# Changing a nanobody against a HigA antitoxin

The surface this nanobody covered was a loop and its neighbouring helices, where nonpolar side chains lay beside polar and charged ones. It belonged to a HigA family addiction module antitoxin from Desulfovibrionaceae. All structures and binding effects described here were computed, not measured.

Target sequence: MCAAIHPGEILREEYMAPLGLSANAFAIALGIPATRIHEILHEKRGVSTDTAMRLARYFGTDMEMWINLQAQYEACLLKRGRSSCGSSRIGLYRLPFSSYGKV

Starting nanobody: QVQLQESGGGLVQAGGSLRLSCAASGSTDNIEEDGWYRQAPGKQRELLASITSDGSTDYADSVKDRFTISRDNAKNTVYLQINSLKPEDTAVYYCNSHEEDSGGSWSQYWGQGTQVTVSS

Computed backbone of the complex, before any changes:
């Protein structure tokens, strides 16, 4: 079973906490709404391509690192849905596009 | 492009109130969140209150009992009512708007700021 590690955990634990960055100051620096940053850090919102670009520019990482973390997280959720008891959590196409596409 | 202009600041005695206004002009249809911030000398700019396009509000704990954010969509204006003012509320107050375009990209706009000075 894959580990479903949300990109927000990586951002929070491996980047922001070691640097002592507050979420509000960080959101200002990125130019993203503070609510979006808080939701990502609480793992309620994914990292979009635009957010990935801003994170990469700020931290000096590859943009693809953030994109791949998000994709791996989403893929893991799908695999878990398909592998759990088969029928009870086959909900890939049951998620509203608005929830699924909110990154 | 969005332009923001704050007004309503000034000198006020402790215990007083002000209503700050943030008038938005330009292409405002895609604004998803507005906020009020302040920056005191020597301090980082801090978020005080936010309001989303659907009307949800949020406040910093330090001000939630005294400050109220609201929006008049017909005037494209966001307000911050600031009550029971204390000398430590002295700062430049800024409004901010975030726009999300059809491609999911964010743009951020700031006003020039309005000075609030609270005398003891």
């Amino acid at each position: 079973m894959c580990a479903a590690i949300h990109p927000g955990e990586i951002l929070r634990e491996e980047y922001m906490a070691p640097l002592g960055l507050s979420a509000n100051a960080f959101a200002i620096a990125l130019g993203i709404p503070a609510t979006r940053i808080h939701e990502i850090l609480h793992e309620k919102r994914g990292v979009s391509t635009d957010t990935a670009m801003r994170l990469a520019r700020y931290f000096g990482t590859d943009m693809e690192m953030w994109i791949n973390l998000q994709a791996q997280y989403e893929a893991c959720l799908l695999k878990r849905g398909r592998s759990s008891c088969g029928s009870s959590r086959i909900g890939l196409y049951r998620l509203p596009f608005s929830s699924y596409g909110k990154v | 492009q969005v332009q923001l202009q704050e007004s309503g600041g000034g000198l006020v005695q402790a215990g007083g109130s002000l209503r700050l206004s943030c008038a938005a002009s330009g292409s405002t249809d895609n604004i998803e969140e507005d906020g009020w911030y302040r920056q005191a000398p020597g301090k980082q700019r801090e978020l005080l209150a936010s309001i989303t396009s659907d009307g949800s509000t949020d406040y910093a704990d330090s001000v939630k009992d005294r400050f109220t954010i609201s929006r008049d969509n017909a005037k494209n204006t966001v307000y911050l009512q600031i009550n029971s003012l204390k000398p430590e509320d002295t700062a430049v107050y800024y409004c901010n708007s975030h726009e999300e375009d059809s491609g999911g990209s964010w743009s951020q706009y700031w006003g020039q700021g309005t000075q609030v000075t609270v005398s003891s």

Numbering is sequential along each chain, without an antibody scheme, and residues belong to the nanobody unless marked as the target's. The starting design, the first running best, made contact through its framework and its CDR1 and CDR3 loops.

## Trp106Asp/Gln108Met

In CDR3, Trp106 rested against target Pro33 and Arg36 and made a backbone hydrogen bond to target Arg54, while Gln108 lay against target Gly31. Substituting aspartate and methionine was predicted to impair binding. No reliable placement emerged, possibly because a broad nonpolar surface was lost, though neither change was tested alone.

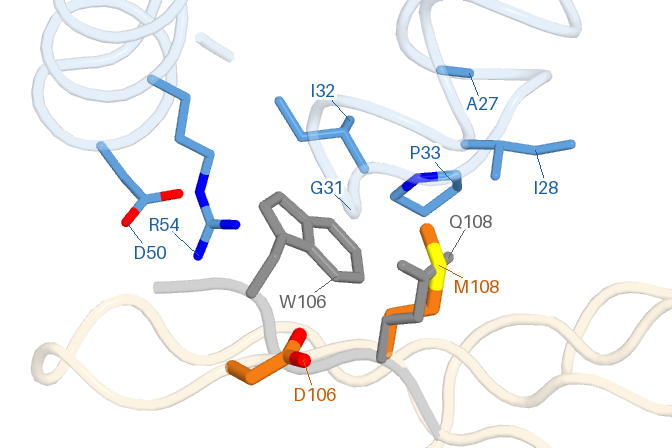
Trp106Asp/Gln108Met on the earlier pose, with old side chains gray, new ones orange and target residues, including Gly31, Pro33 and Arg54, blue. Here and below, any dashes link polar atoms that lie close in one sampled model; the description keeps to bonds found in a majority of the models.

## Ser50Thr/Gln108Ala

Ser50 in CDR2 grazed target Thr35, and Gln108 met target Gly31. With threonine and alanine, the modelled interface improved, making this candidate the running best. Both positions kept their contacts, but the nanobody shifted and Trp106 also reached target Ile32. That added nonpolar packing may explain the gain.

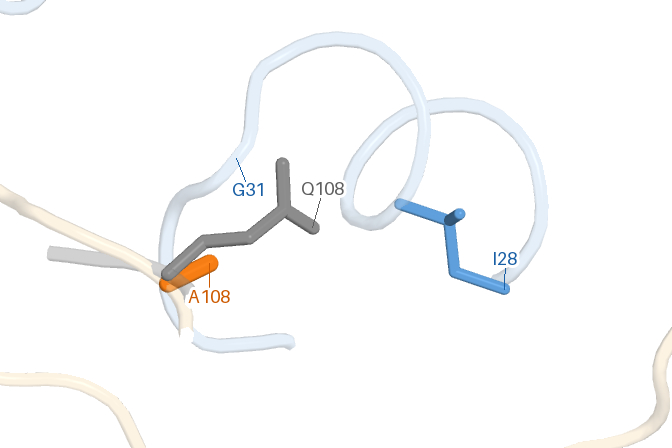
Gln108Ala beside target Ile28 and Gly31.

## Gly104Tyr/Ser107His

Gly104 brushed target Asp50, while Ser107 had no steady partner. Placing rings at both CDR3 positions was predicted to impair binding severely. The nanobody could not be placed with confidence, perhaps because the larger residues disturbed the loop's shape.

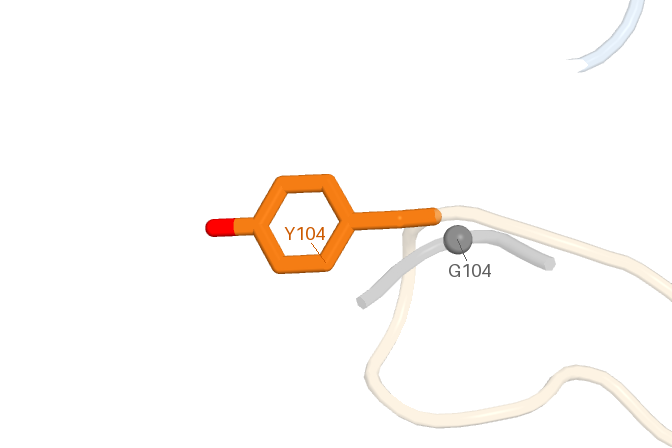
Gly104Tyr, with no target residue close enough to draw.

## Gly104Ala

This candidate added just a methyl group to Gly104, at the edge of target Asp50. The modelled interface deteriorated sharply, leaving no dependable pose. So faint a contact explains little; the loop may need a backbone conformation that only glycine adopts easily.

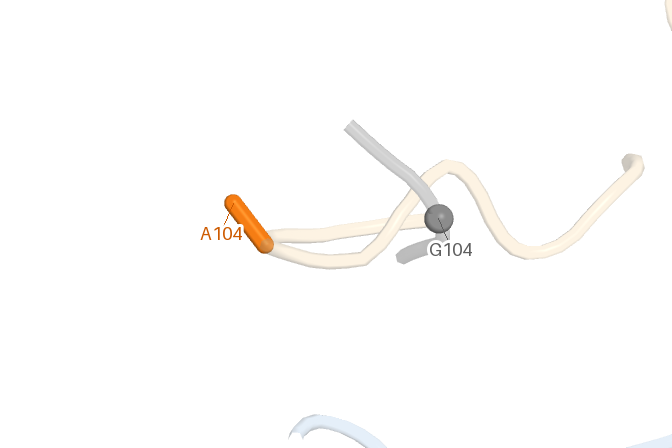
Gly104Ala on the earlier pose, with no target residue within drawing range.

## Trp106Leu

Trp106 lay across target Ile32, Pro33 and Arg36. The smaller leucine was predicted to improve binding and entered the running best. It packed against target Ile32, Arg36 and Asp50, with backbone hydrogen bonds to target Asp50 and Arg54. Glu32 gained packing against target Pro33 and a salt bridge to target Arg36, while Ser105 lost its hydrogen bond to target Asp50 and Trp110 left target Ile28. Leucine probably preserved nonpolar contact while letting its neighbours settle more favourably.

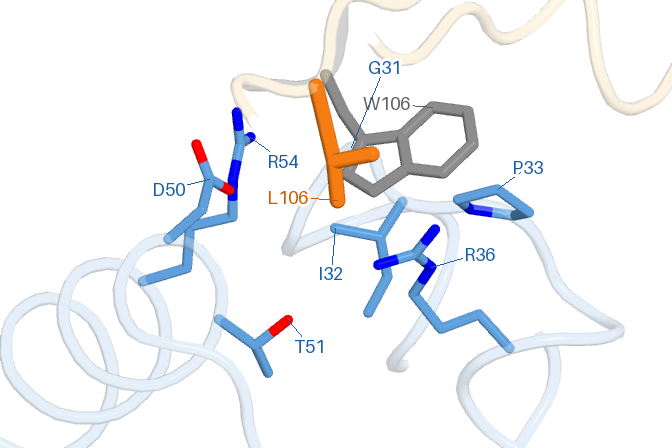
Trp106Leu among target Ile32, Pro33, Arg36, Asp50 and Arg54.

## His98Ser/Leu106Lys

His98 in CDR3 covered target Ile32 and Pro33, and Leu106 shared that isoleucine. With serine and lysine, the modelled interface deteriorated greatly. No convincing pose remained. Removing a ring, bringing charge to a nonpolar patch, or both could have been responsible.

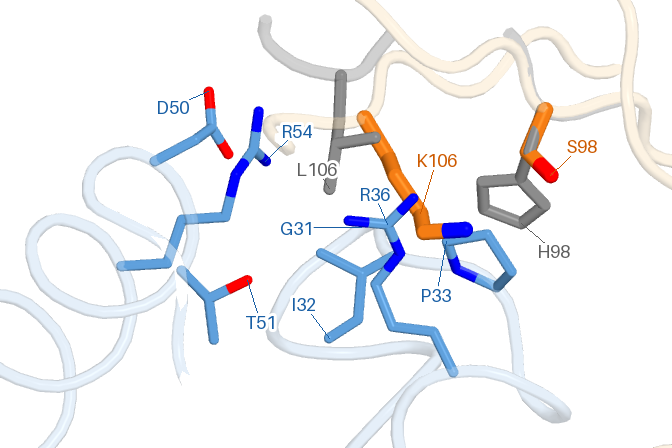
His98Ser/Leu106Lys on the earlier pose, near target Ile32, Pro33 and Arg36.

## Glu32Phe

Glu32 in CDR1 touched target Pro33 and paired with target Arg36. Phenylalanine was predicted to impair binding heavily, and the complex became uncertain. An uncharged ring cannot form the salt bridge, which likely accounted for the loss.

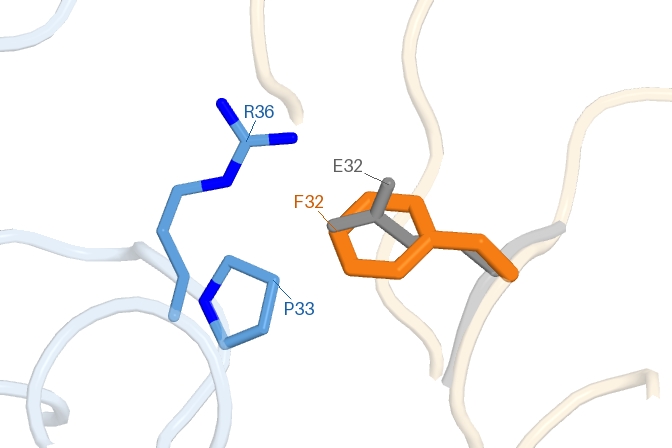
Glu32Phe on the earlier pose, beside target Pro33 and Arg36.

## Asp58Asn/Ala108Gln

Asp58 in CDR2 had no stable contact, and Ala108 by now only skimmed target Gly31. When the first became asparagine and the second returned to glutamine, the modelled interface improved greatly, giving a new running best. Gln108 packed against target Gly31 again, Asn58 lightly touched target Thr35, and Thr52 settled against that same threonine. Restored reach or removal of a negative charge may have helped, but their effects were not separated.

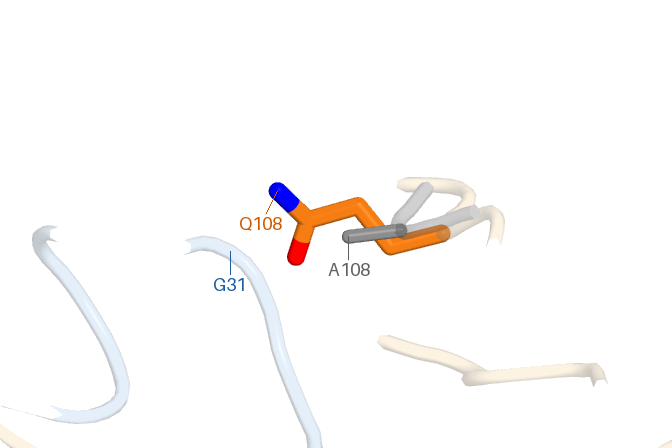
Ala108Gln beside target Gly31.

## Glu33Tyr/Glu100Tyr

Glu33 in CDR1 lay against target Pro33 and hydrogen-bonded to target Thr35 and the backbone of target Ala34 and Thr35. Glu100 in CDR3 formed a salt bridge with target Arg36. Two tyrosines were predicted to impair binding drastically. No trustworthy pose was found, plausibly because bulky neutral rings could not reproduce the carboxylates' interactions.

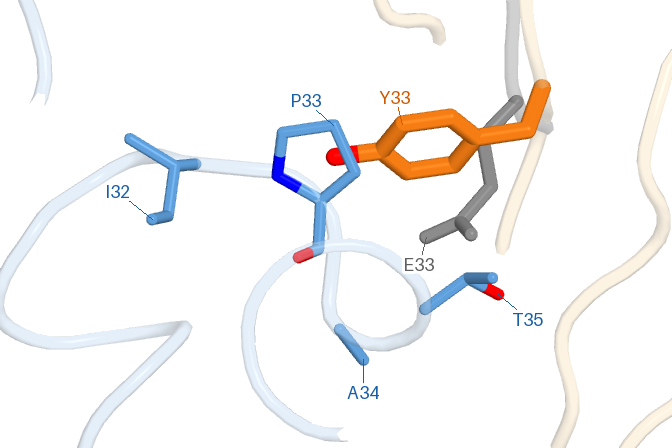
Glu33Tyr on the earlier pose, near target Pro33, Ala34 and Thr35.

## Leu106Tyr

Leu106 sat among target Ile32, Arg36 and Asp50. With tyrosine there, the modelled interface deteriorated markedly. The ring kept those neighbours and added a hydrogen bond to target Arg36, but the backbone bond to target Asp50 disappeared. Tryptophan had also lacked that bond, suggesting that leucine's shape seated the backbone better.

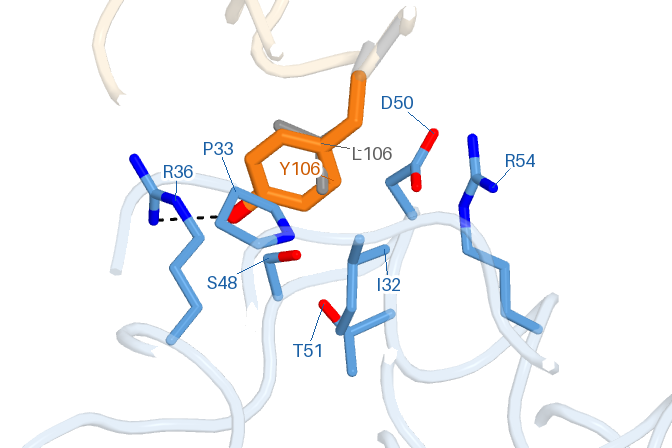
Leu106Tyr among target Ile32, Arg36, Asp50 and Arg54.

## Ser105Gly/Leu106Phe

Ser105 grazed target Asp50, while Leu106 made backbone hydrogen bonds to target Asp50 and Arg54. Glycine and phenylalanine together were predicted to impair binding strongly. Phe106 contacted target Ile32, Pro33 and Arg36, but both bonds vanished and Glu32 came away from target Pro33. The ring's shape or glycine's flexibility may have unseated the loop.

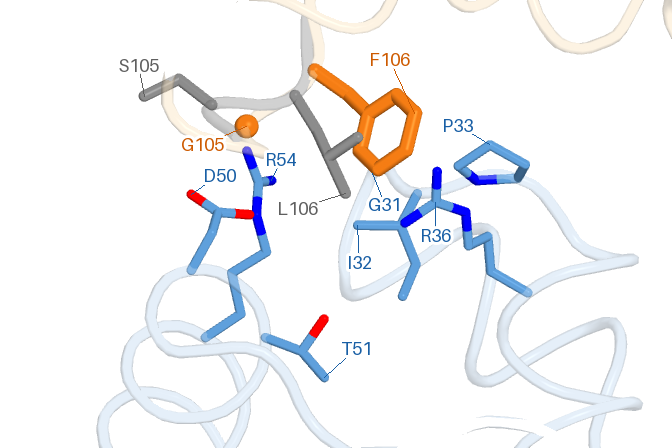
Ser105Gly/Leu106Phe near target Ile32, Pro33, Arg36 and Asp50.

## Glu33Leu

Glu33 supplied hydrogen bonds to target Ala34 and Thr35. On changing it alone to leucine, the modelled interface deteriorated severely, with no reliable placement. Leucine's side chain cannot accept hydrogen bonds, so nonpolar packing was apparently insufficient here.

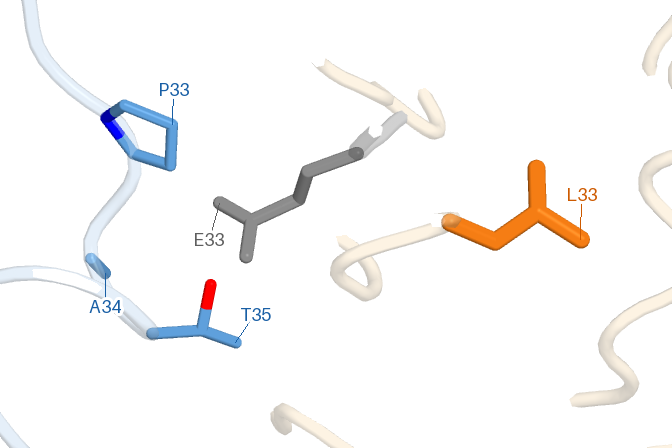
Glu33Leu beside target Pro33, Ala34 and Thr35.

## Ser105Glu/Leu106Glu

Ser105 brushed target Asp50, and Leu106 contacted both that acid and target Arg36. A pair of glutamates was predicted to impair binding greatly. Glu106 gained a salt bridge to target Arg36 but lost the packing and backbone bond at target Asp50. Repulsion from that aspartate may have outweighed the new attraction.

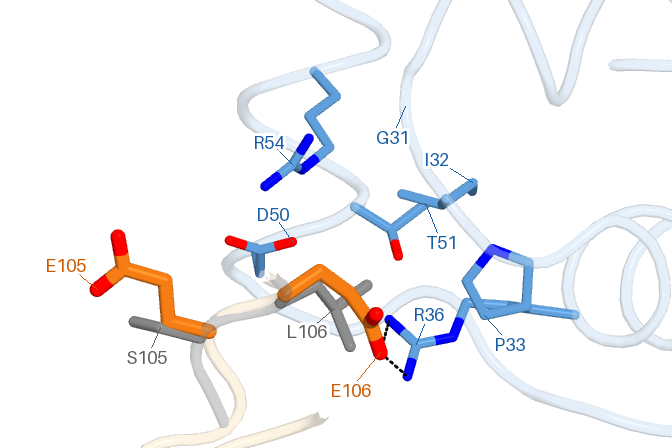
Ser105Glu/Leu106Glu near target Arg36, Asp50 and Arg54.

## Glu33Gln/Asn58Glu

Glu33 engaged target Pro33, Ala34 and Thr35, while Asn58 just reached the threonine. With glutamine and glutamate, respectively, the modelled interface deteriorated sharply. Gln33 retained only a hydrogen bond to target Thr35, Glu58 found no steady partner, and Thr52 lost its packing. The target backbone may prefer a charged acceptor, although the acid at position 58 could also have hurt.

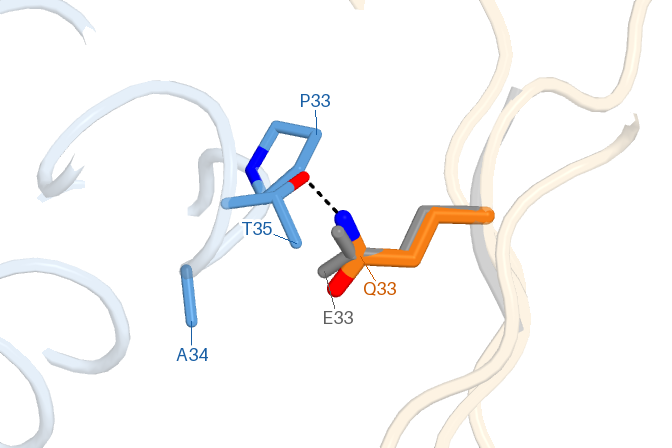
Glu33Gln beside target Pro33, Ala34 and Thr35.

## Glu32Arg/Gly104Asp

Glu32 paired with target Arg36, and Gly104 skimmed target Asp50. Arginine and aspartate were predicted to impair binding by a wide margin. Neither held a steady contact, and Leu106 lost its backbone bonds and its packing against target Asp50, although Glu100 reached target Pro33. Each change put like charges near each other, so repulsion was plausible, as was loop strain without glycine.

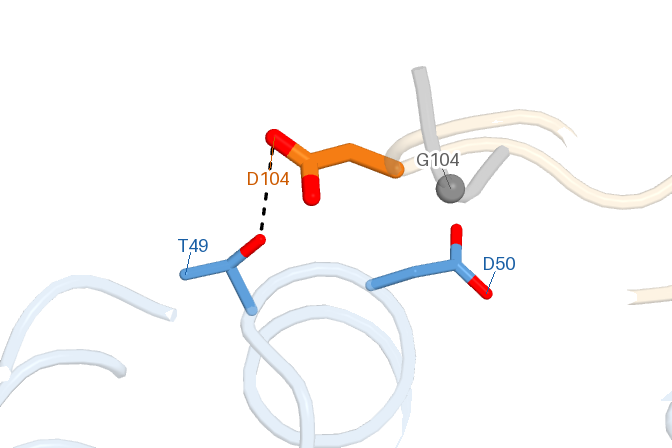
Gly104Asp near target Thr49 and Asp50.

## Thr50Gln/Glu100Lys

Thr50 lightly touched target Ala34 and Thr35, while Glu100 paired with target Arg36. The modelled interface deteriorated heavily with glutamine and lysine, and the pose became uncertain. Lysine may have repelled the arginine, or the longer glutamine may have crowded the target helix.

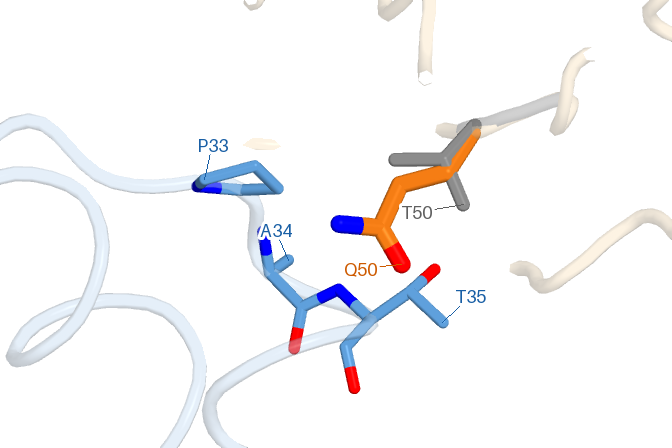
Thr50Gln on the earlier pose, near target Pro33, Ala34 and Thr35.

## Glu32Lys/Gly104Phe

Glu32 contacted target Pro33 and Arg36, and Gly104 bordered target Asp50. Lysine and phenylalanine were predicted to impair binding severely. No credible placement emerged, consistent with losing both a salt bridge and glycine's conformational freedom.

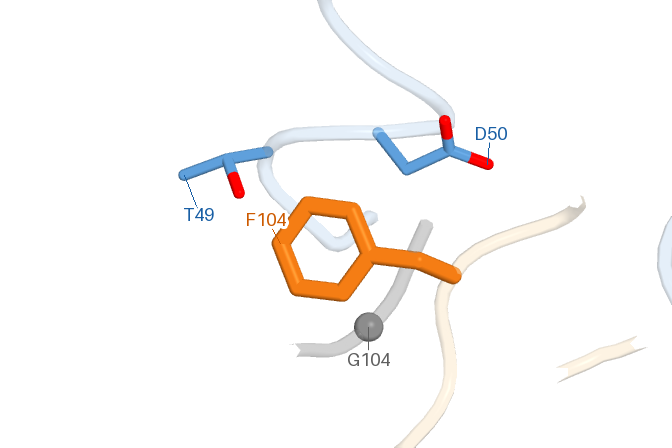
Gly104Phe near target Thr49 and Asp50.

## Ser50Thr/Asp58Asn/Trp106Leu

The best design overall carried these three changes, with position 108 back at glutamine. Its modelled interface was confidently placed and greatly improved over the start.

Final nanobody: QVQLQESGGGLVQAGGSLRLSCAASGSTDNIEEDGWYRQAPGKQRELLATITSDGSTNYADSVKDRFTISRDNAKNTVYLQINSLKPEDTAVYYCNSHEEDSGGSLSQYWGQGTQVTVSS

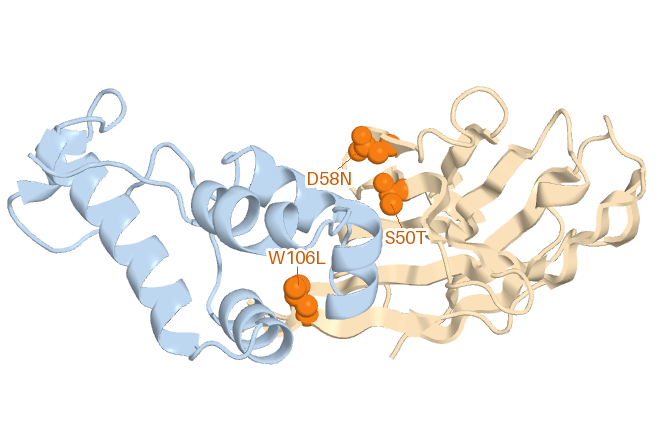
The final complex, with the target pale blue, the nanobody pale orange and side chains that differ from the start as orange spheres.

## What this target wants from a binder

The predictions favoured nonpolar contact around target Ile32 and Pro33, bordered by well-placed acids. His98 covered both residues, while Leu106 combined packing against the isoleucine with backbone hydrogen bonds to target Asp50 and Arg54. Glu32 and Glu100 paired with target Arg36, and Glu33 hydrogen-bonded to target Ala34 and Thr35. His98 and Glu100 were never changed alone, so their importance was less certain.

Around this core, Gln108 met target Gly31, Thr52 met target Thr35, and framework Tyr37 and Leu47 covered target Ile28 and Asn24, respectively. The favoured design also had neutral polar residues at positions 50 and 58.

The predictions argued against replacing Gly104 or the interface glutamates, and against aromatic or charged residues in place of Leu106, even when they offered a new hydrogen bond or salt bridge.